Single-residue edits to a nanobody designed against a Schaalia cardiffensis DUF86 protein

The target was a DUF86 domain-containing protein from Schaalia cardiffensis.

Target sequence: MTRESVSVEELIAALNELKAQVEWIVERGHGAFVASTSEAGVLQLAASHAVIRLQAIIEDFPEGFTQNNSDLPFPLVRGMRNRMAHGYHEIDPQILWRTAERDLPDLIESLLHHLDSSQ

Starting nanobody, numbered sequentially along the chain: EVQLVESGGGLVQPGGSLRLSCAASGFTISTYPMSWVRQAPGKGLEWVSYIGIAASVKNYADSVKGRFTISRDNSKNTLYLQMNSLRAEDTASYYCARDEKFEGRYSVWGQGTLVTVSS

The predicted pose of the binder on its target:
């Protein structure tokens, strides 16, 4: 884990890439996401990994950023990432769907807004 | 004493418009994602619309896309739902609800406001 090498431009690029991936997952639809199929399993894995990626991106932000923006849901993201990163944990697909449909886009957009205004 | 109080419901003809309000007290509305949820007589709850902490993040159920607009006025601590081109199928009690970020559930509900769309 390194703190010195990630530029604002790299953070913005990572967030936009993640945003597009989450949008793609959501475009498949709720039904496809929660079904008892291999396709649903892959979509759920992708959504789970998106949470892990978002927490990793947040950790690359400058020192003090999360303290200065404490009204954003960083502890909840970390908690959810921890549950998913243990590899065997099954998250309720309905909770994961709402995370992908709503919570991930909301936080990603908030972070992009902050990075844009800090330039 | 966290509360949400809806208002603005009433009787309207098909094709008409209504604007619902949801006044929040005991918390700052801009620090939580918010949703509108409706319940038609004798039916279950149906999610209608969502606005994120980032106000640009908005989602709508397919049944209302293009007709309903969610918005928020932070200075009044109030959530709105502008409903245009109303149909008989929109008849329901409308509730605003505070979303629990990354947990996929609602923590605070209003009492509801009845919208009746009828000739």
């Amino acid at each position: 884990m390194t703190r010195e090498s990630v530029s604002v431009e790299e953070l913005i690029a990572a967030l936009n890439e993640l945003k597009a991936q989450v949008e793609w997952i959501v475009e498949r639809g709720h039904g496809a996401f929660v079904a008892s199929t291999s396709e649903a399993g892959v979509l759920q894995l992708a959504a789970s990994h998106a949470v892990i990626r978002l927490q990793a991106i947040i950790e690359d932000f400058p020192e003090g950023f999360t303290q200065n923006n404490s009204d954003l849901p960083f502890p909840l993201v970390r908690g959810m990432r921890n549950r998913m990163a243990h590899g065997y944990h099954e998250i309720d697909p309905q909770i994961l769907w709402r995370t992908a449909e709503r919570d991930l886009p909301d936080l990603i957009e908030s972070l992009l807004h902050h990075l844009d205004s800090s330039q | 004493e966290v509360q949400l109080v809806e208002s603005g419901g009433g009787l309207v003809q098909p094709g008409g418009s209504l604007r619902l309000s949801c006044a929040a007290s005991g918390f700052t509305i801009s620090t939580y994602p918010m949703s509108w949820v409706r319940q038609a007589p004798g039916k279950g709850l149906e999610w209608v619309s969502y606005i994120g902490i980032a106000a640009s993040v908005k989602n709508y159920a397919d049944s209302v896309k293009g007709r309903f607009t969610i918005s928020r006025d932070n200075s009044k601590n109030t959530l709105y739902l502008q409903m245009n081109s109303l149909r008989a199928e929109d008849t329901a009690s409308y509730y605003c609800a505070r979303d629990e970020k990354f947990e996929g559930r609602y923590s605070v509900w209003g009492q509801g406001t009845l919208v009746t769309v009828s000739s």

All structures and binding effects below were computed, so they are plausible estimates rather than measurements.

Variant 1. With the starting design as the template, p.Asp99Trp in CDR3 was predicted to weaken binding greatly. The binder's Asp99 had formed a salt bridge with target Arg102, while lying near the like charge of target Asp103. With tryptophan, the complex could not be modelled reliably. In this template, relief from that repulsion apparently did not make up for the lost charge pair and added bulk.

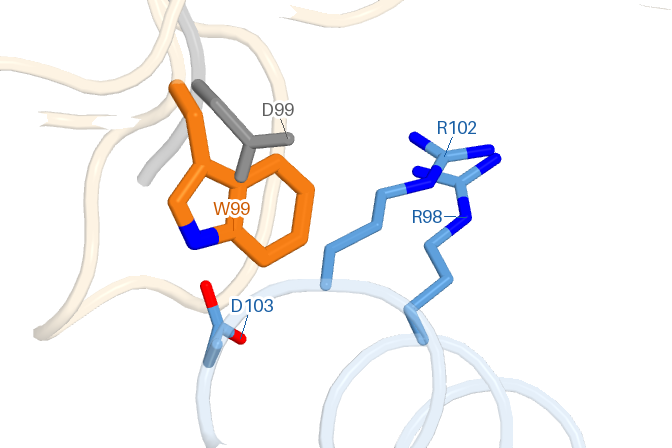
The p.Asp99Trp variant overlaid on the template's pose, with the old side chain gray, the new one orange and target Arg98, Arg102 and Asp103 blue. The close-ups each come from a single predicted structure, whose polar contacts are dashed; only those that persist from model to model count as bonds in the text.

Variant 2. Predicted binding was weaker with p.Ile53Ser in CDR2. The binder's Ile53 had made a backbone hydrogen bond to target Asp106, and the variant's placement was uncertain. Serine retains the same backbone atoms, so the result suggested that the isoleucine side chain also mattered, perhaps by positioning the loop.

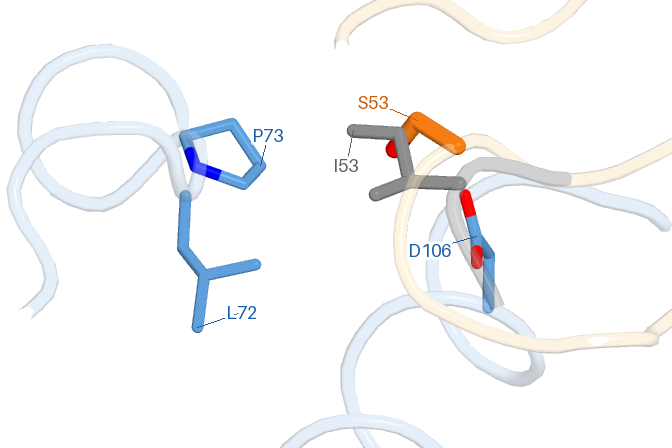
The p.Ile53Ser variant overlaid on the template's pose, near target Leu72, Pro73 and Asp106.

Variant 3. The CDR2 edit p.Val57Ile was predicted to impair binding severely. The binder's Val57 had rested against target Pro105, Asp106 and Glu109, whereas isoleucine yielded no dependable binding mode. The edit added only a methylene group, which may mean that there was little room to spare.

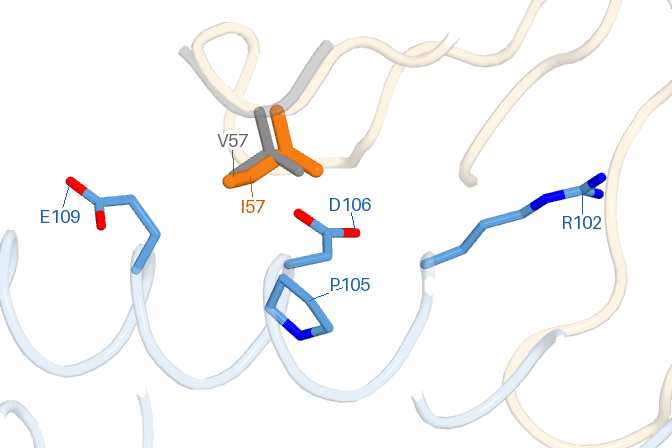
The p.Val57Ile edit with target Arg102, Pro105, Asp106 and Glu109.

Variant 4. With p.Ile53Leu, the nanobody underperformed in silico by a wide margin. The template's backbone hydrogen bond from this residue to target Asp106 could not be confirmed, because the variant's pose was unreliable. Leucine matches isoleucine in size and hydrophobicity but branches farther from the backbone, so shape appeared to matter here.

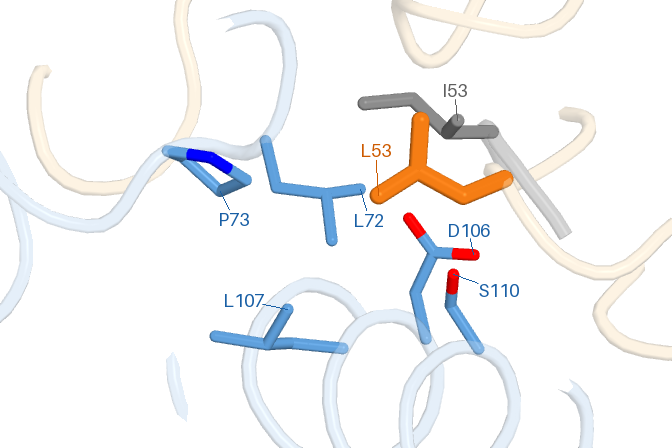
The p.Ile53Leu edit with target Leu72, Pro73, Asp106, Leu107 and Ser110.

Variant 5. Predicted binding was much weaker after p.Gly52Tyr in CDR2. The binder's Gly52 had only grazed target Asp106, and the tyrosine variant had no well-defined position on the target. A large ring may have crowded the neighbouring binder residues Ile53 and Ala54, both of which hydrogen-bonded to Asp106 through their backbones.

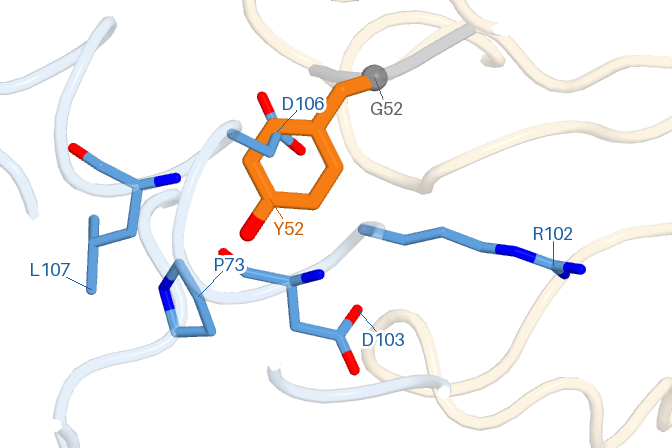
The p.Gly52Tyr variant overlaid on the template's pose, near target Pro73, Arg102, Asp103, Asp106 and Leu107.

Variant 6. At the same position, p.Gly52Asn was predicted to weaken binding sharply. Glycine's marginal contact with target Asp106 again gave way to an uncertain complex, although asparagine is smaller than tyrosine and can donate hydrogen bonds. Together, the two variants suggested that the loop needed glycine's small size or its backbone freedom.

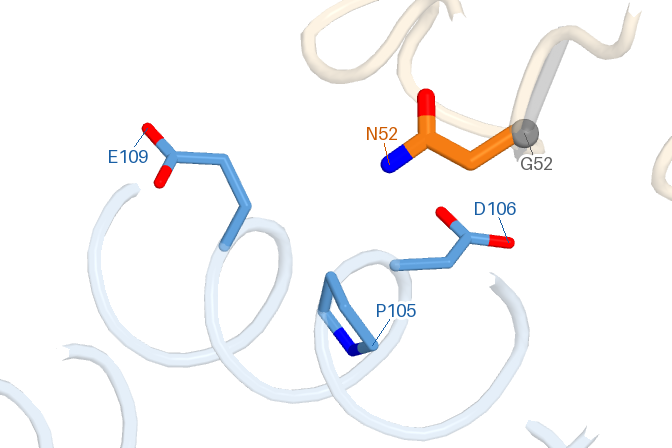
The p.Gly52Asn variant overlaid on the template's pose, near target Pro105, Asp106 and Glu109.

Variant 7. The CDR1 edit p.Ser35Met strongly underperformed in silico. The binder's Ser35 had made only slight contact with target Arg102, and no trustworthy pose emerged with methionine. So slight a contact did not explain the result, though a larger, nonpolar side chain may have disturbed nearby binder residues.

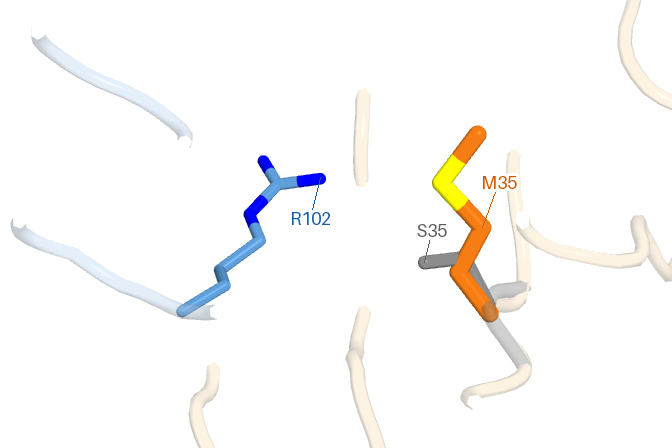
The p.Ser35Met variant overlaid on the template's pose, near target Arg102.

Variant 8. A large loss of binding was predicted for p.Tyr50Gln in CDR2. The binder's Tyr50 had lain against target Arg102, as had framework Trp47, but the glutamine variant could not be placed with confidence. Aromatic rings offer arginine a broad surface and can attract its positive charge, a role that a flexible amide probably filled poorly.

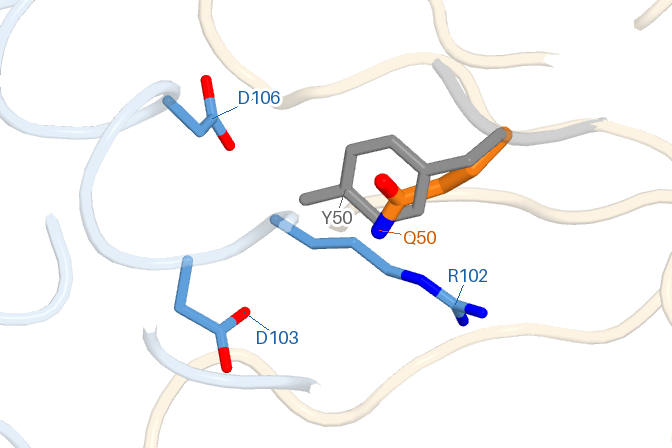
The p.Tyr50Gln variant overlaid on the template's pose, near target Arg102, Asp103 and Asp106.

Variant 9. Removing a CDR3 side chain with p.Phe102Gly was predicted to impair binding greatly. The binder's Phe102 had nestled among target Pro73, Leu76, Val77, Met80, Thr99 and Asp103, with a backbone hydrogen bond to Asp103. Glycine left the binding mode unresolved, consistent with the ring anchoring the nanobody in this largely hydrophobic patch.

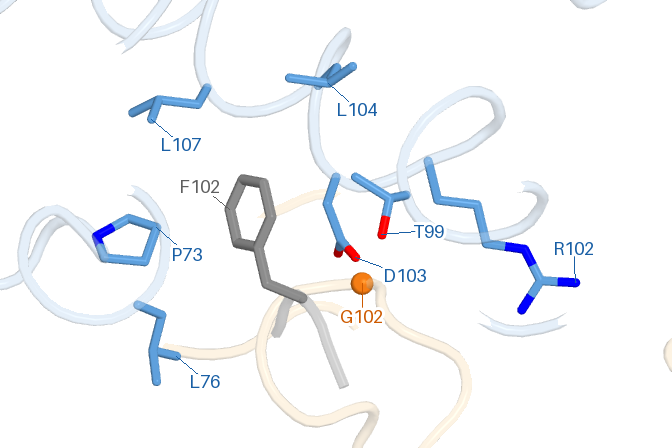
The p.Phe102Gly variant overlaid on the template's pose, near target Pro73, Leu76, Thr99, Asp103 and Leu107.

Variant 10. Predicted binding was much stronger with p.Lys101Met in CDR3. The binder's Lys101 had contacted target Pro73, whereas methionine lay against target Asp103, Asp106 and Leu107. Lysine had formed no salt bridge, so an uncharged chain of similar reach plausibly settled into the interface at a lower cost in lost hydration.

Other contacts shifted as well. Binder Ile53 gained target Pro73, binder Ala54 gained target Ser110, and binder Phe102 exchanged target Pro73 for Leu107. Binder Val57 lost target Pro105, and binder Gly104 lost its backbone hydrogen bond to target Arg98. This variant became the template.

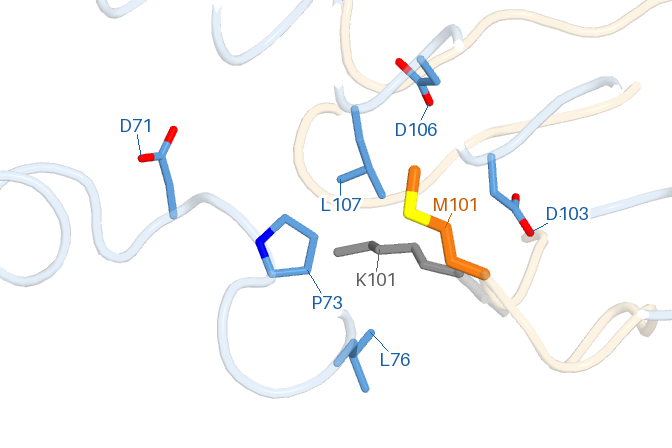
The p.Lys101Met edit with target Asp71, Pro73, Leu76, Asp103, Asp106 and Leu107.

Variant 11. On the new template, p.Met101Leu was predicted to weaken binding. Leucine kept methionine's contact with target Asp103, but met target Pro73 and Leu76 in place of Asp106 and Leu107. Hydrophobicity alone therefore seemed insufficient, and methionine's longer, unbranched chain probably fitted the target helix better.

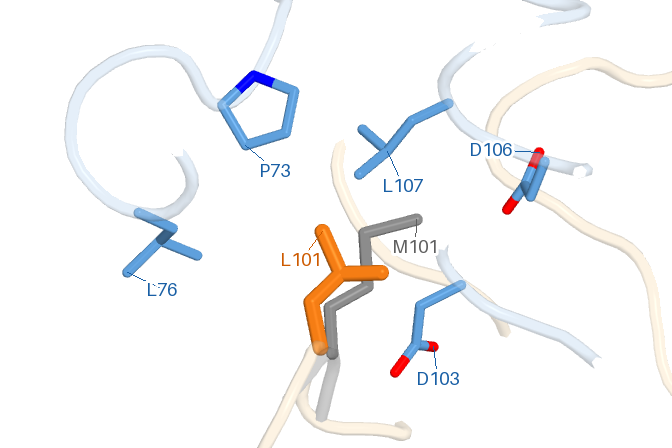
The p.Met101Leu edit with target Pro73, Leu76, Asp103, Asp106 and Leu107.

Variant 12. Introduced this time alongside Met101, p.Asp99Trp was predicted to improve binding. In this template, the binder's Asp99 had formed salt bridges with target Arg98 and Arg102 but still sat near target Asp103. Tryptophan lay against both arginines and hydrogen-bonded to Asp103, while binder Tyr106 gained a hydrogen bond to target Arg102.

An aromatic surface for the arginines, together with the removal of a charge repulsion, appeared to outweigh the lost salt bridges. This sequence differed from variant 1 only at binder position 101, so the benefit depended on that residue, perhaps because methionine had reseated the loop. The variant became the template, carrying both edits forward.

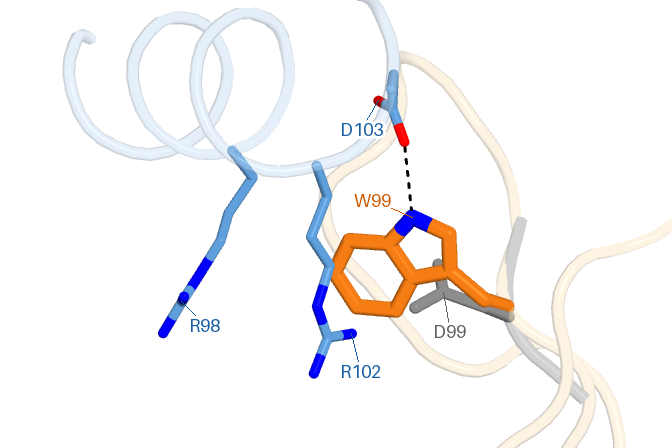
The p.Asp99Trp edit with target Arg98, Arg102 and Asp103.

Variant 13. With p.Pro33His in CDR1, predicted binding was far weaker. The binder's Pro33 had only brushed target Asp106, and histidine made fuller contact with target Arg102 and Asp106. However, binder Met101 lost target Asp106 and binder Thr31 lost target Asp71. The larger ring may have displaced more useful packing, or the loop may have needed proline's rigidity.

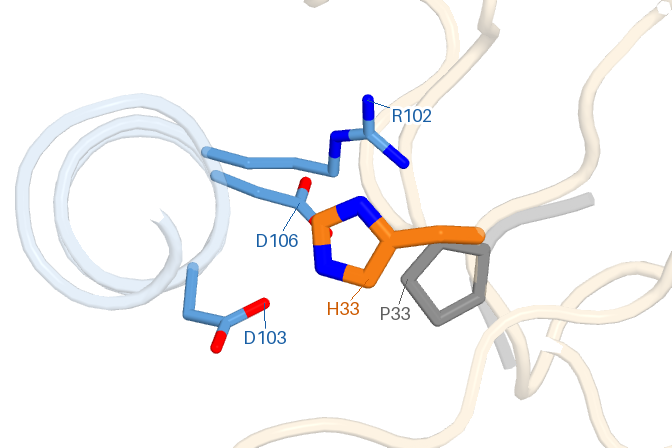
The p.Pro33His edit with target Arg102, Asp103 and Asp106.

Variant 14. The CDR1 edit p.Ser35Ile was predicted to impair binding markedly. Like serine, isoleucine scarcely reached target Arg102, but the hydrogen bond between binder Tyr106 and that arginine disappeared. As with methionine in variant 7, nonpolar bulk at this position may have upset the binder residues surrounding Arg102.

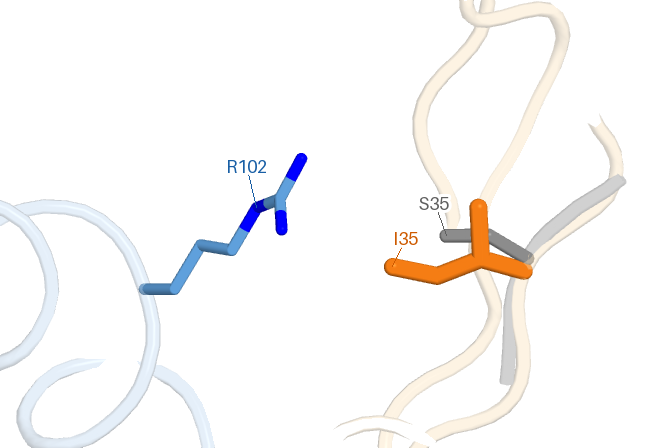
The p.Ser35Ile edit with target Arg102.

Variant 15. The nanobody carrying p.Phe102Asn underperformed heavily in silico. The binder's Phe102 had contacted target Leu76, Val77, Met80, Thr99, Asp103 and Leu107, and had kept its backbone hydrogen bond to Asp103. Asparagine, like glycine, gave no credible pose. Neither offered a large nonpolar surface, which this patch seemed to require.

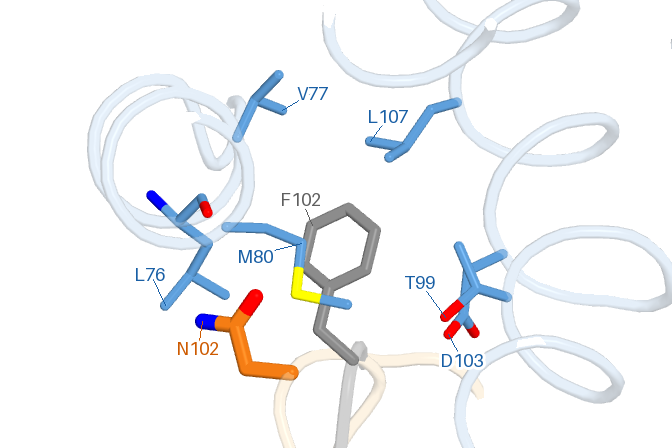
The p.Phe102Asn variant overlaid on the template's pose, near target Leu76, Val77, Met80, Thr99, Asp103 and Leu107.

Variant 16. Weaker binding was predicted for p.Ile53Tyr. Tyrosine preserved isoleucine's contact with target Pro73 and its backbone hydrogen bond to target Asp106, but packed against Leu72 and Leu107 instead of Asp106 and Ser110. Binder Tyr50 gained a hydrogen bond to target Asp106, while binder Thr31 lost target Asp71. Taken with the serine and leucine variants, this suggested a preference for isoleucine's particular shape.

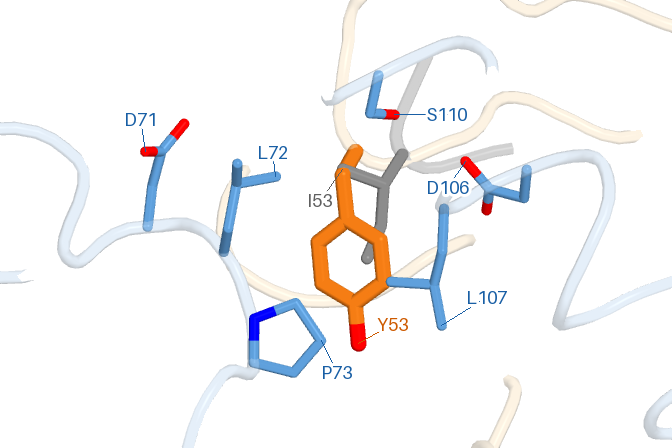
The p.Ile53Tyr edit with target Asp71, Leu72, Pro73, Asp106, Leu107 and Ser110.

Variant 17. The CDR3 charge reversal p.Glu103Arg was predicted to weaken binding. Both the binder's original glutamate and the new arginine made only glancing contact with target Ile95, so the contacts did not account for the difference. Longer-range repulsion from the target's arginines was one possibility.

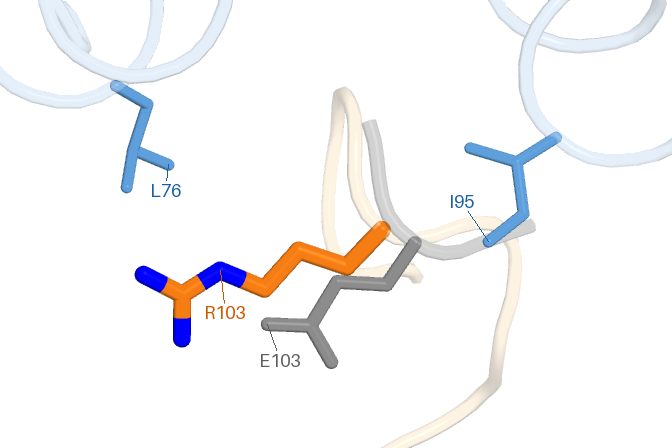
The p.Glu103Arg edit with target Leu76 and Ile95.

Variant 18. Predicted binding was much weaker with p.Gly104Glu in CDR3. The binder's Gly104 had been in marginal contact with target Arg98. Glutamate pressed against target Ile95 and Arg98 and hydrogen-bonded to target Thr99, but brought a negative charge close to target Asp103. Binder Tyr106 also lost its hydrogen bond to target Arg102. These costs, possibly with reduced loop flexibility, appeared to exceed the value of the new contacts.

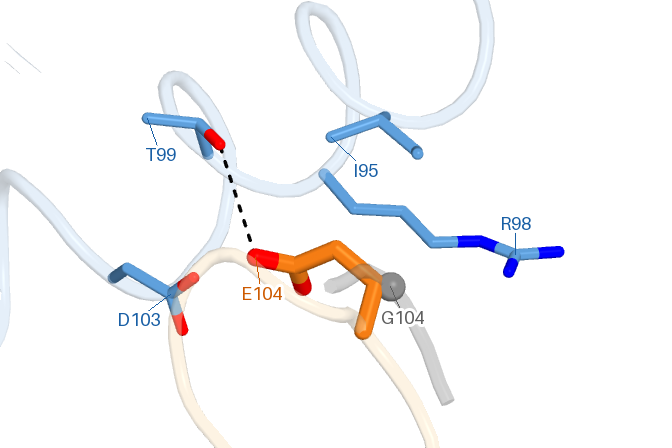
The p.Gly104Glu edit with target Ile95, Arg98, Thr99 and Asp103.

The best design overall was variant 12, which combined p.Lys101Met and p.Asp99Trp. Its interface was modelled with confidence, and its predicted binding was much stronger than that of the starting nanobody.

Final sequence: EVQLVESGGGLVQPGGSLRLSCAASGFTISTYPMSWVRQAPGKGLEWVSYIGIAASVKNYADSVKGRFTISRDNSKNTLYLQMNSLRAEDTASYYCARWEMFEGRYSVWGQGTLVTVSS

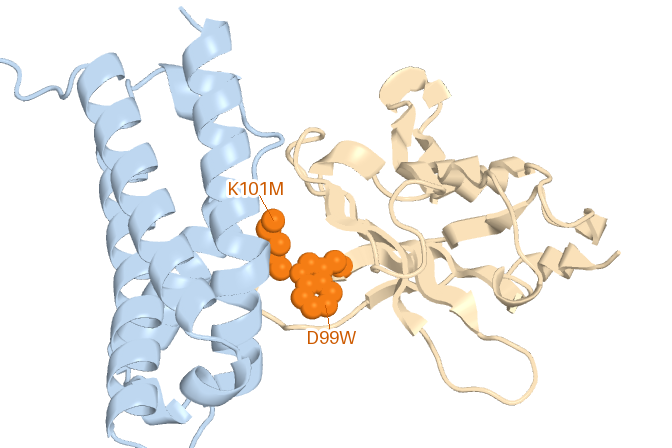
The whole final complex, with the target pale blue, the binder pale orange and the side chains that differ from the start shown as orange spheres.

For this target, the predictions favored a binder built around three CDR3 side chains. Position 102 needed a large hydrophobic group, here phenylalanine, for the helical patch formed by target Leu76, Val77, Met80 and Leu107. Position 101 did best with uncharged, flexible methionine against target Asp103, Asp106 and Leu107. With that methionine present, position 99 favored tryptophan, which covered target Arg98 and Arg102 and hydrogen-bonded to Asp103. Binder Tyr50 and Tyr106 provided further packing and hydrogen bonding, respectively, for target Arg102.

In CDR2, the predictions favored keeping Gly52, Ile53 and Val57, preserving the backbone hydrogen bonds from binder Ile53 and Ala54 to target Asp106 and the packing against target Pro73, Glu109 and Ser110. They disfavored larger side chains at binder positions 33, 35, 52, 57 and 104, small or polar ones at 102, arginine at 103, and added negative charge near target Asp103. Residues with little direct contact were not free to change, and new contacts tended not to help when they displaced existing ones.